Engineer: What is the target, and where is its site?

Analyst: It is a VRR-NUC domain-containing protein, and the site centres on a helix and its neighbouring loops and strands. All structures and binding outcomes here come from a model, not from measurement.

Engineer: The target sequence is MSESKLQKKILDWLKENGCWVFKTVVCNRSGIPDVIGCTPKGRLFGIEVKYGSNKASQLQEYNLREIAKRGGIAILAYDLETVKKEISNE

The starting antibody Fv is VH: EVQLVESGGGLVQPGGSLRLSCVASGFTSDDAGYNWVRQAPGKGLEWLSYINELIGVKYYADSVKGRFTISRDNAKNSMYLQMNSLRAEDTAVYYCVRTDPPDFGDPDSVEEVSWGQGTLVTVSS VL: DIVMTQSPLSLPVTPGEPASISCRSSQSLLEDGLNELDWYLQKPGQSPQLLIYLASNRASGVPDRFSGSGSGTDFTLKISRVEAEDVGVYYCMQSRNPNTFGQGTRLEIK

The predicted pose of the binder on its target:
Amino acid sequence: MSESKLQKKILDWLKENGCWVFKTVVCNRSGIPDVIGCTPKGRLFGIEVKYGSNKASQLQEYNLREIAKRGGIAILAYDLETVKKEISNE
Amino acid sequence: EVQLVESGGGLVQPGGSLRLSCVASGFTSDDAGYNWVRQAPGKGLEWLSYINELIGVKYYADSVKGRFTISRDNAKNSMYLQMNSLRAEDTAVYYCVRTDPPDFGDPDSVEEVSWGQGTLVTVSS
Amino acid sequence: DIVMTQSPLSLPVTPGEPASISCRSSQSLLEDGLNELDWYLQKPGQSPQLLIYLASNRASGVPDRFSGSGSGTDFTLKISRVEAEDVGVYYCMQSRNPNTFGQGTRLEIK
Repeated sequence: MSESKLQKKILDWLKENGCWVFKTVVCNRSGIPDVIGCTPKGRLFGIEVKYGSNKASQLQEYNLREIAKRGGIAILAYDLETVKKEISNE
Repeated sequence: EVQLVESGGGLVQPGGSLRLSCVASGFTSDDAGYNWVRQAPGKGLEWLSYINELIGVKYYADSVKGRFTISRDNAKNSMYLQMNSLRAEDTAVYYCVRTDPPDFGDPDSVEEVSWGQGTLVTVSS
Repeated sequence: DIVMTQSPLSLPVTPGEPASISCRSSQSLLEDGLNELDWYLQKPGQSPQLLIYLASNRASGVPDRFSGSGSGTDFTLKISRVEAEDVGVYYCMQSRNPNTFGQGTRLEIK
């Protein structure tokens, strides 16, 4: 499993479960979560996708915290199950 | 001006367990990260673990993964390190370290890092 | 794991002279336009303190005689004029994956 394959699984699951979601490609700010979207109930989420022992960068962690501080769903995901739990529990 | 006070160090036999505590005081934010760092006698610094509860992040050094568990109790402004299956090489002064990241949206913002005084853990027969 | 290698390990310096400490990483520390490399000083009998974060930013209260530079895998801490209070052990630390200190450089007044 690679980080990009995990990201695709996460994107597919989110779309299949009613989320409006997209992959970030080029942004005017660094460290933006790989996946940004909105749950069926209208709640913003940001998901940073990592694989193995790879750590979120300081900017990636900063952006996740900024989302969480405003009541969004911020996820550092090493597997699809974490995403399922966080999104389903909202 | 955050102050950190570690406690829970002491003498323990190999294979034993010990729980370290760190209490933060002063003005604190919910978005700070907390670390444990140790220093064996006469040796350098070794980072062990990190937690940020706001985003549910925990990291561990390979040397302690599976044996040590970091946790936080926000209600008590406390952080903990549960140390199991202790070995002689775990003998060290253990520091609690708090990182307050810069606001990357503000070019004048700086990172702040606060260290506790350390607590000694001795693992010996 | 990312290995951090400092040189020199021991650095005797005459007061008023410049000092330079090198830190190399086994992998690039550059991510999202930032080098995830910090410098710490542990003075005798004290807990460590942050000097430089993200390779080149001075922490609050750190004198401007301290400067950090470098990118990718090669980093340098410079002290333009060493003072007696600068005695201690200097550590670099990478925070790219996950966190690793260098072995330390002991700065002493000769």

Numbering is sequential along each chain. HC and LC mark the antibody's heavy and light chains; unmarked residues are the target's. What does HC isoleucine 55 to phenylalanine do?

Analyst: The isoleucine rests against Glu61, Leu64 and Arg65. The change is predicted to be helpful and enters the working design. The ring keeps Leu64 and reaches Ala74 and Leu76, probably suiting that nonpolar patch better.

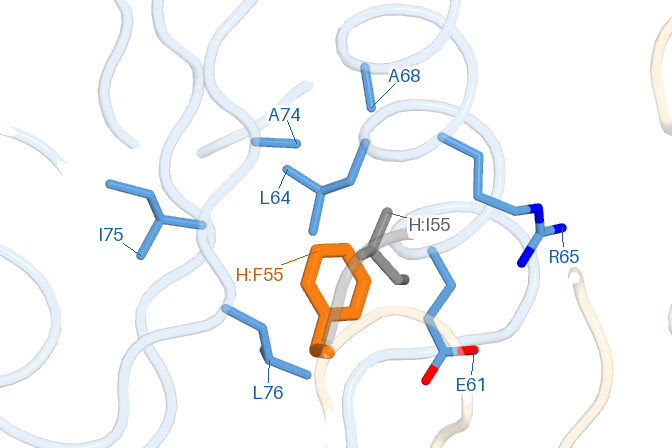
HC isoleucine 55 (gray) to phenylalanine (orange), with target residues including Leu64, Ala74 and Leu76 in blue. Each close-up shows one of several predicted models, with close polar atoms joined by dashes; the discussion ignores those that don't recur across predictions.

Engineer: And HC asparagine 52 to valine, with LC leucine 34 to glutamate?

Analyst: The asparagine hydrogen-bonds to Glu61, and the leucine touches Leu59. This pair scores below the working design. Valine only grazes Glu61, and the glutamate finds no steady partner. Either loss could be responsible.

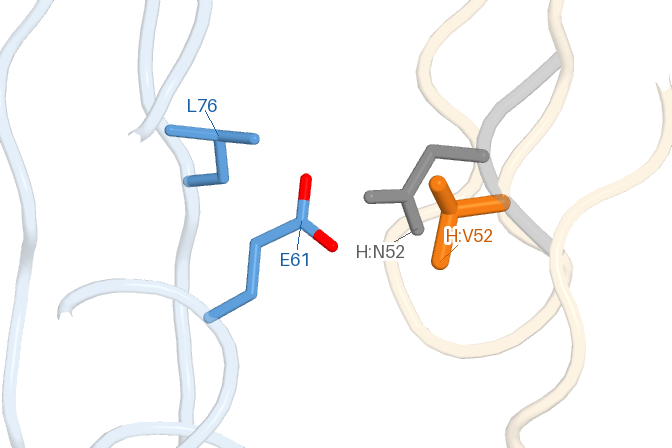
HC asparagine 52 to valine, near Glu61 and Leu76.

Engineer: What about HC leucine 54 to asparagine, with HC glutamate 111 to tryptophan?

Analyst: The leucine lies against Arg65, while the glutamate hydrogen-bonds to Gln58. The round is computed to be unfavorable. Tryptophan still contacts Gln58, but asparagine hardly reaches Arg65, so lost nonpolar packing may contribute.

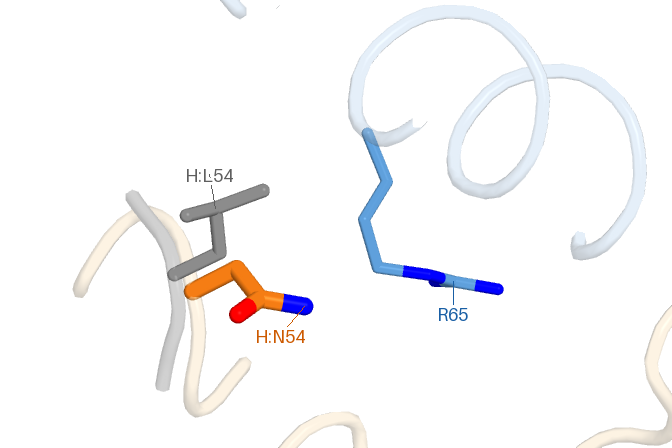
HC leucine 54 to asparagine, beside Arg65.

Engineer: HC tyrosine 59 to serine?

Analyst: Tyrosine touches Lys55 and Tyr78, hydrogen-bonding to the latter. The change is predicted to be harmless but is not kept. Serine makes no steady contact, suggesting those interactions are dispensable.

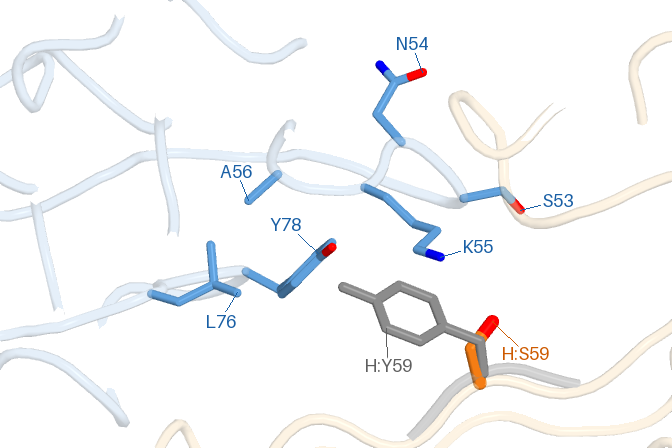
HC tyrosine 59 to serine, near Lys55 and Tyr78.

Engineer: LC arginine 96 to tyrosine, with LC asparagine 97 to leucine?

Analyst: The arginine's backbone hydrogen-bonds to that of Lys55; the asparagine touches Ser53 and hydrogen-bonds to Asn54. By the model, this variant is far less likely to bind. It has no reliable pose, so disrupted loop pairing is only a guess.

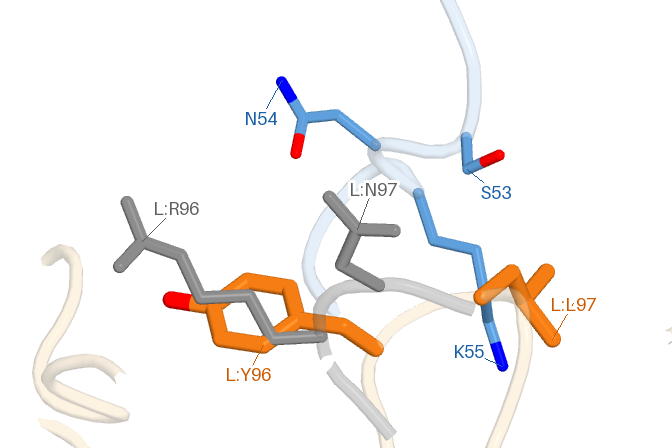
LC arginine 96 to tyrosine and asparagine 97 to leucine, overlaid on the earlier pose beside Ser53, Asn54 and Lys55.

Engineer: HC leucine 54 to tyrosine, with HC phenylalanine 104 to isoleucine?

Analyst: The leucine meets Arg65, and the phenylalanine spans Gln58, Leu59 and Tyr62. The pair scores far below the working design. The model cannot place it confidently, leaving no contacts to explain why.

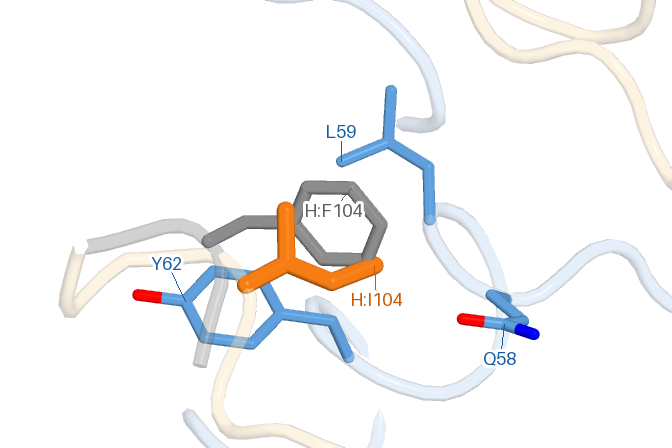
HC phenylalanine 104 to isoleucine, near Gln58, Leu59 and Tyr62.

Engineer: How does LC serine 95 to arginine fare?

Analyst: Serine just brushes Lys55. The variant scores about level, so the working design stands. Arginine hydrogen-bonds to Gln58, while LC Glu36 loses its bond to that residue's backbone, perhaps an even trade.

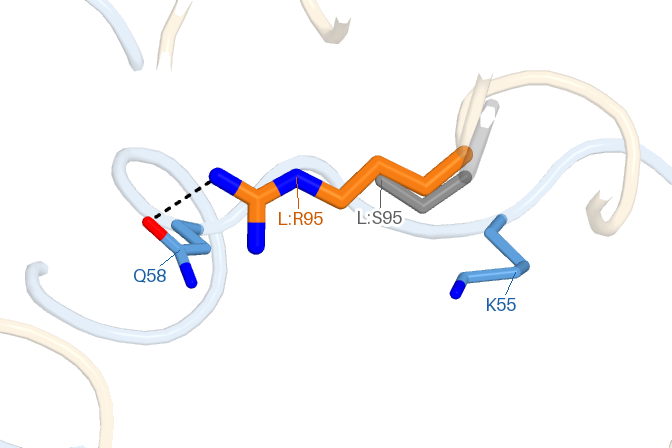
LC serine 95 to arginine, near Lys55 and Gln58.

Engineer: HC glycine 105 to phenylalanine?

Analyst: The glycine's backbone hydrogen-bonds to Tyr62. Replacing it is predicted to be harmful, although the ring touches Arg29 and Tyr62. The loop may need a backbone shape that glycine adopts most easily.

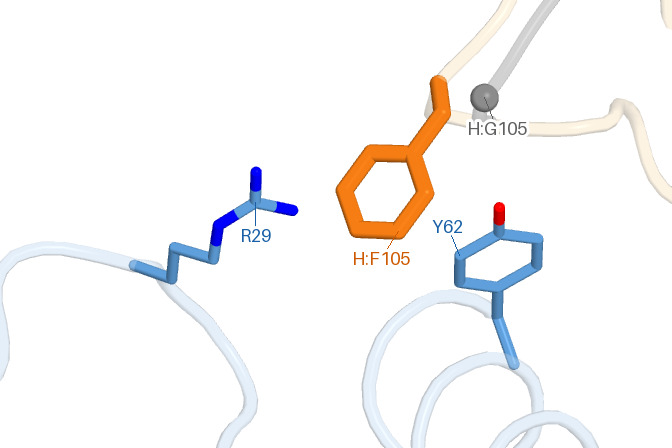
HC glycine 105 to phenylalanine, near Arg29 and Tyr62.

Engineer: HC tyrosine 59 to tryptophan?

Analyst: The tyrosine contacts Lys55 and Tyr78. This change is computed to be neutral and is left out. Tryptophan adds Gly52 and Ser53 while some neighbouring contacts disappear. Given the serine result, this position seems tolerant.

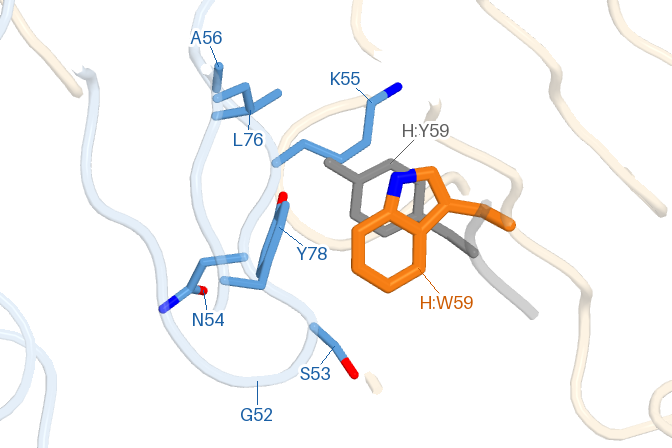
HC tyrosine 59 to tryptophan, near Gly52, Ser53, Lys55 and Tyr78.

Engineer: LC aspartate 32 to phenylalanine, with LC leucine 34 to serine?

Analyst: The aspartate touches Gly31 and hydrogen-bonds to Ser57 and Gln60; the leucine meets Leu59. The model makes this variant less likely to bind. Phenylalanine leans on Gln60 but cannot supply those bonds, and serine loses Leu59. Both losses plausibly matter.

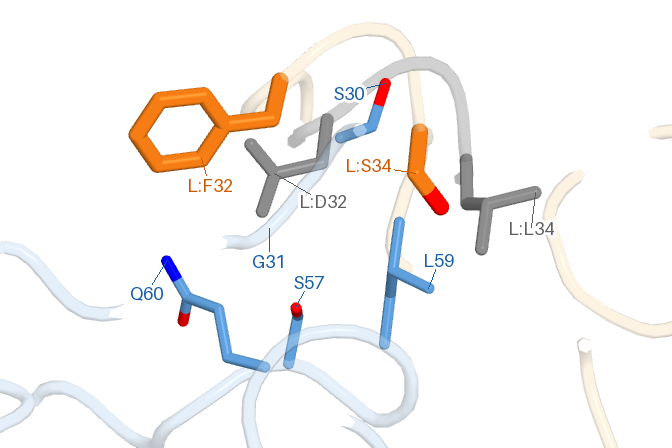
LC aspartate 32 to phenylalanine and leucine 34 to serine, near Ser57, Leu59 and Gln60.

Engineer: What about HC phenylalanine 104 to isoleucine alone?

Analyst: The ring covers Gln58, Leu59 and Tyr62. The change scores below the working design. Isoleucine loses Gln58, probably because it is less broad. The earlier pairing fares much worse, suggesting HC Tyr54 adds harm there.

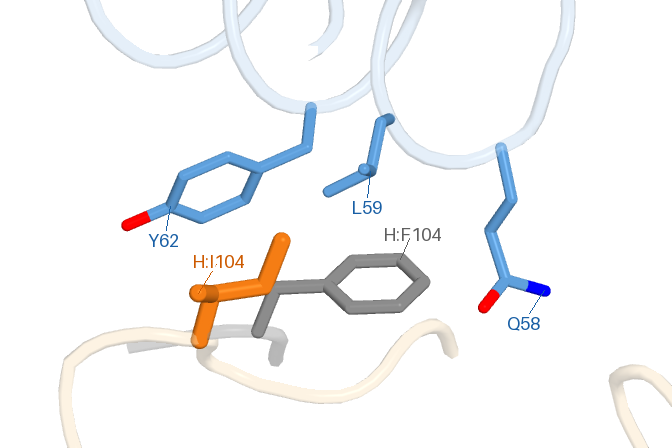
HC phenylalanine 104 to isoleucine, beside Gln58, Leu59 and Tyr62.

Engineer: HC phenylalanine 104 to asparagine, with HC glutamate 111 to asparagine?

Analyst: The ring covers that same patch, and the glutamate hydrogen-bonds to Gln58. Together the changes are computed to be unfavorable. HC Asn111 keeps its bond, but HC Asn104 trades the packing for a backbone bond to Arg29, and LC Leu34 leaves Leu59. Lost nonpolar contact is a likely cause.

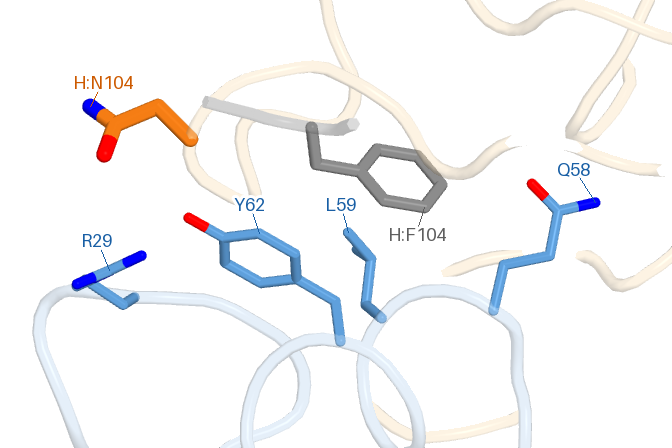
HC phenylalanine 104 to asparagine, near Arg29, Gln58, Leu59 and Tyr62.

Engineer: HC proline 102 to lysine, with HC glycine 105 to proline?

Analyst: The proline skims Gln58 and Arg65, and the glycine's backbone bonds to Tyr62. This round is predicted to be very harmful. Lysine only brushes Leu59 and Tyr62, and the new proline has no steady contact. Proline is rigid and lacks a backbone NH, so moving it may distort the loop, though neither change is isolated.

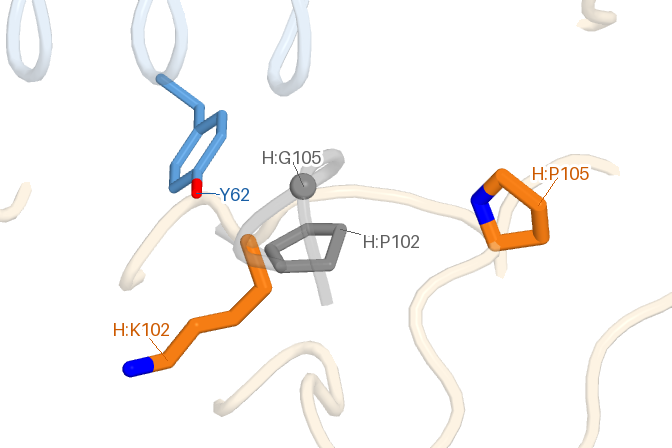
HC proline 102 to lysine and glycine 105 to proline near Tyr62, with the old binder overlaid on the new pose.

Engineer: HC glutamate 111 to methionine, with LC proline 98 to leucine?

Analyst: The glutamate hydrogen-bonds to Gln58; the proline touches Ser53 and Lys55. The pair scores above the working design, and both changes are kept. Methionine scarcely reaches Gln58, while leucine touches Ser53 and bonds to it backbone to backbone. Replacing proline frees an NH, which may help, but either change could deserve the credit.

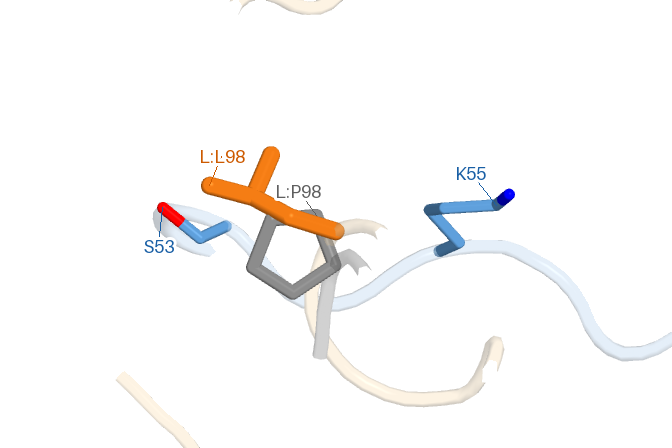
LC proline 98 to leucine, near Ser53 and Lys55.

Engineer: HC leucine 54 to phenylalanine, with HC proline 102 to isoleucine?

Analyst: The leucine rests on Arg65; the proline grazes Gln58, Tyr62 and Arg65. This variant is more likely to bind, by the model, and becomes the working design. Phenylalanine covers Arg65 and Ala68, and the isoleucine's backbone hydrogen-bonds to Arg65. Either gain might outweigh HC Asp31's lost salt bridge to Lys69.

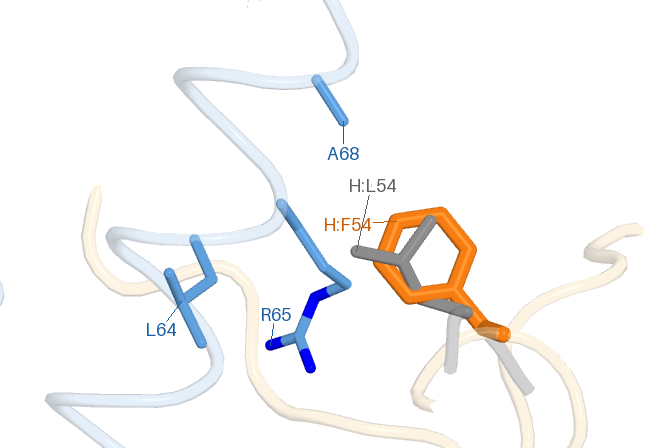
HC leucine 54 to phenylalanine, near Leu64, Arg65 and Ala68.

Engineer: Which design is best overall?

Analyst: The one carrying HC Phe54, Phe55, Ile102 and Met111, with LC Leu98. It scores far above the start, with a confidently predicted interface. Its sequence is VH: EVQLVESGGGLVQPGGSLRLSCVASGFTSDDAGYNWVRQAPGKGLEWLSYINEFFGVKYYADSVKGRFTISRDNAKNSMYLQMNSLRAEDTAVYYCVRTDPIDFGDPDSVMEVSWGQGTLVTVSS VL: DIVMTQSPLSLPVTPGEPASISCRSSQSLLEDGLNELDWYLQKPGQSPQLLIYLASNRASGVPDRFSGSGSGTDFTLKISRVEAEDVGVYYCMQSRNLNTFGQGTRLEIK

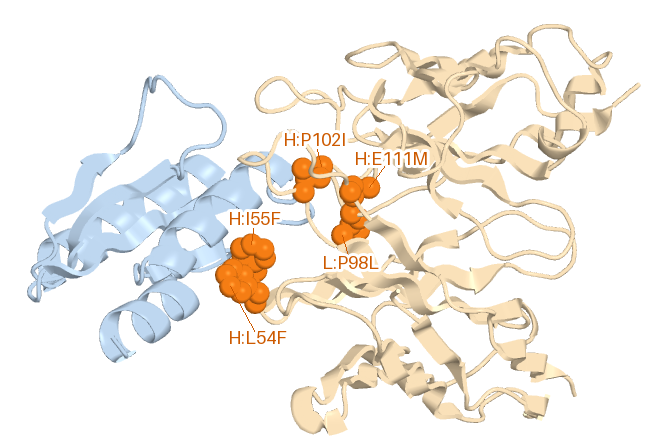
The final complex, with the target pale blue, the binder pale orange and the changed side chains as orange spheres.

Engineer: What does this target want from a binder?

Analyst: The predictions favor nonpolar rings along the helix: HC Phe55 against Leu64 and Leu76, and HC Phe104 across Gln58, Leu59 and Tyr62, with glycine at HC 105. Paired changes also support HC Phe54 over Arg65, LC Leu34 against Leu59, and hydrogen bonds from LC Asp32 to Ser57 and Gln60 and from LC 96 to 98 to the loop spanning Ser53 to Lys55. HC 59 accepts small or large side chains.

They argue against shrinking HC 104 or replacing HC Gly105 and, less certainly, against polar groups at HC 54 or LC 34 and replacing LC Arg96 and Asn97 together.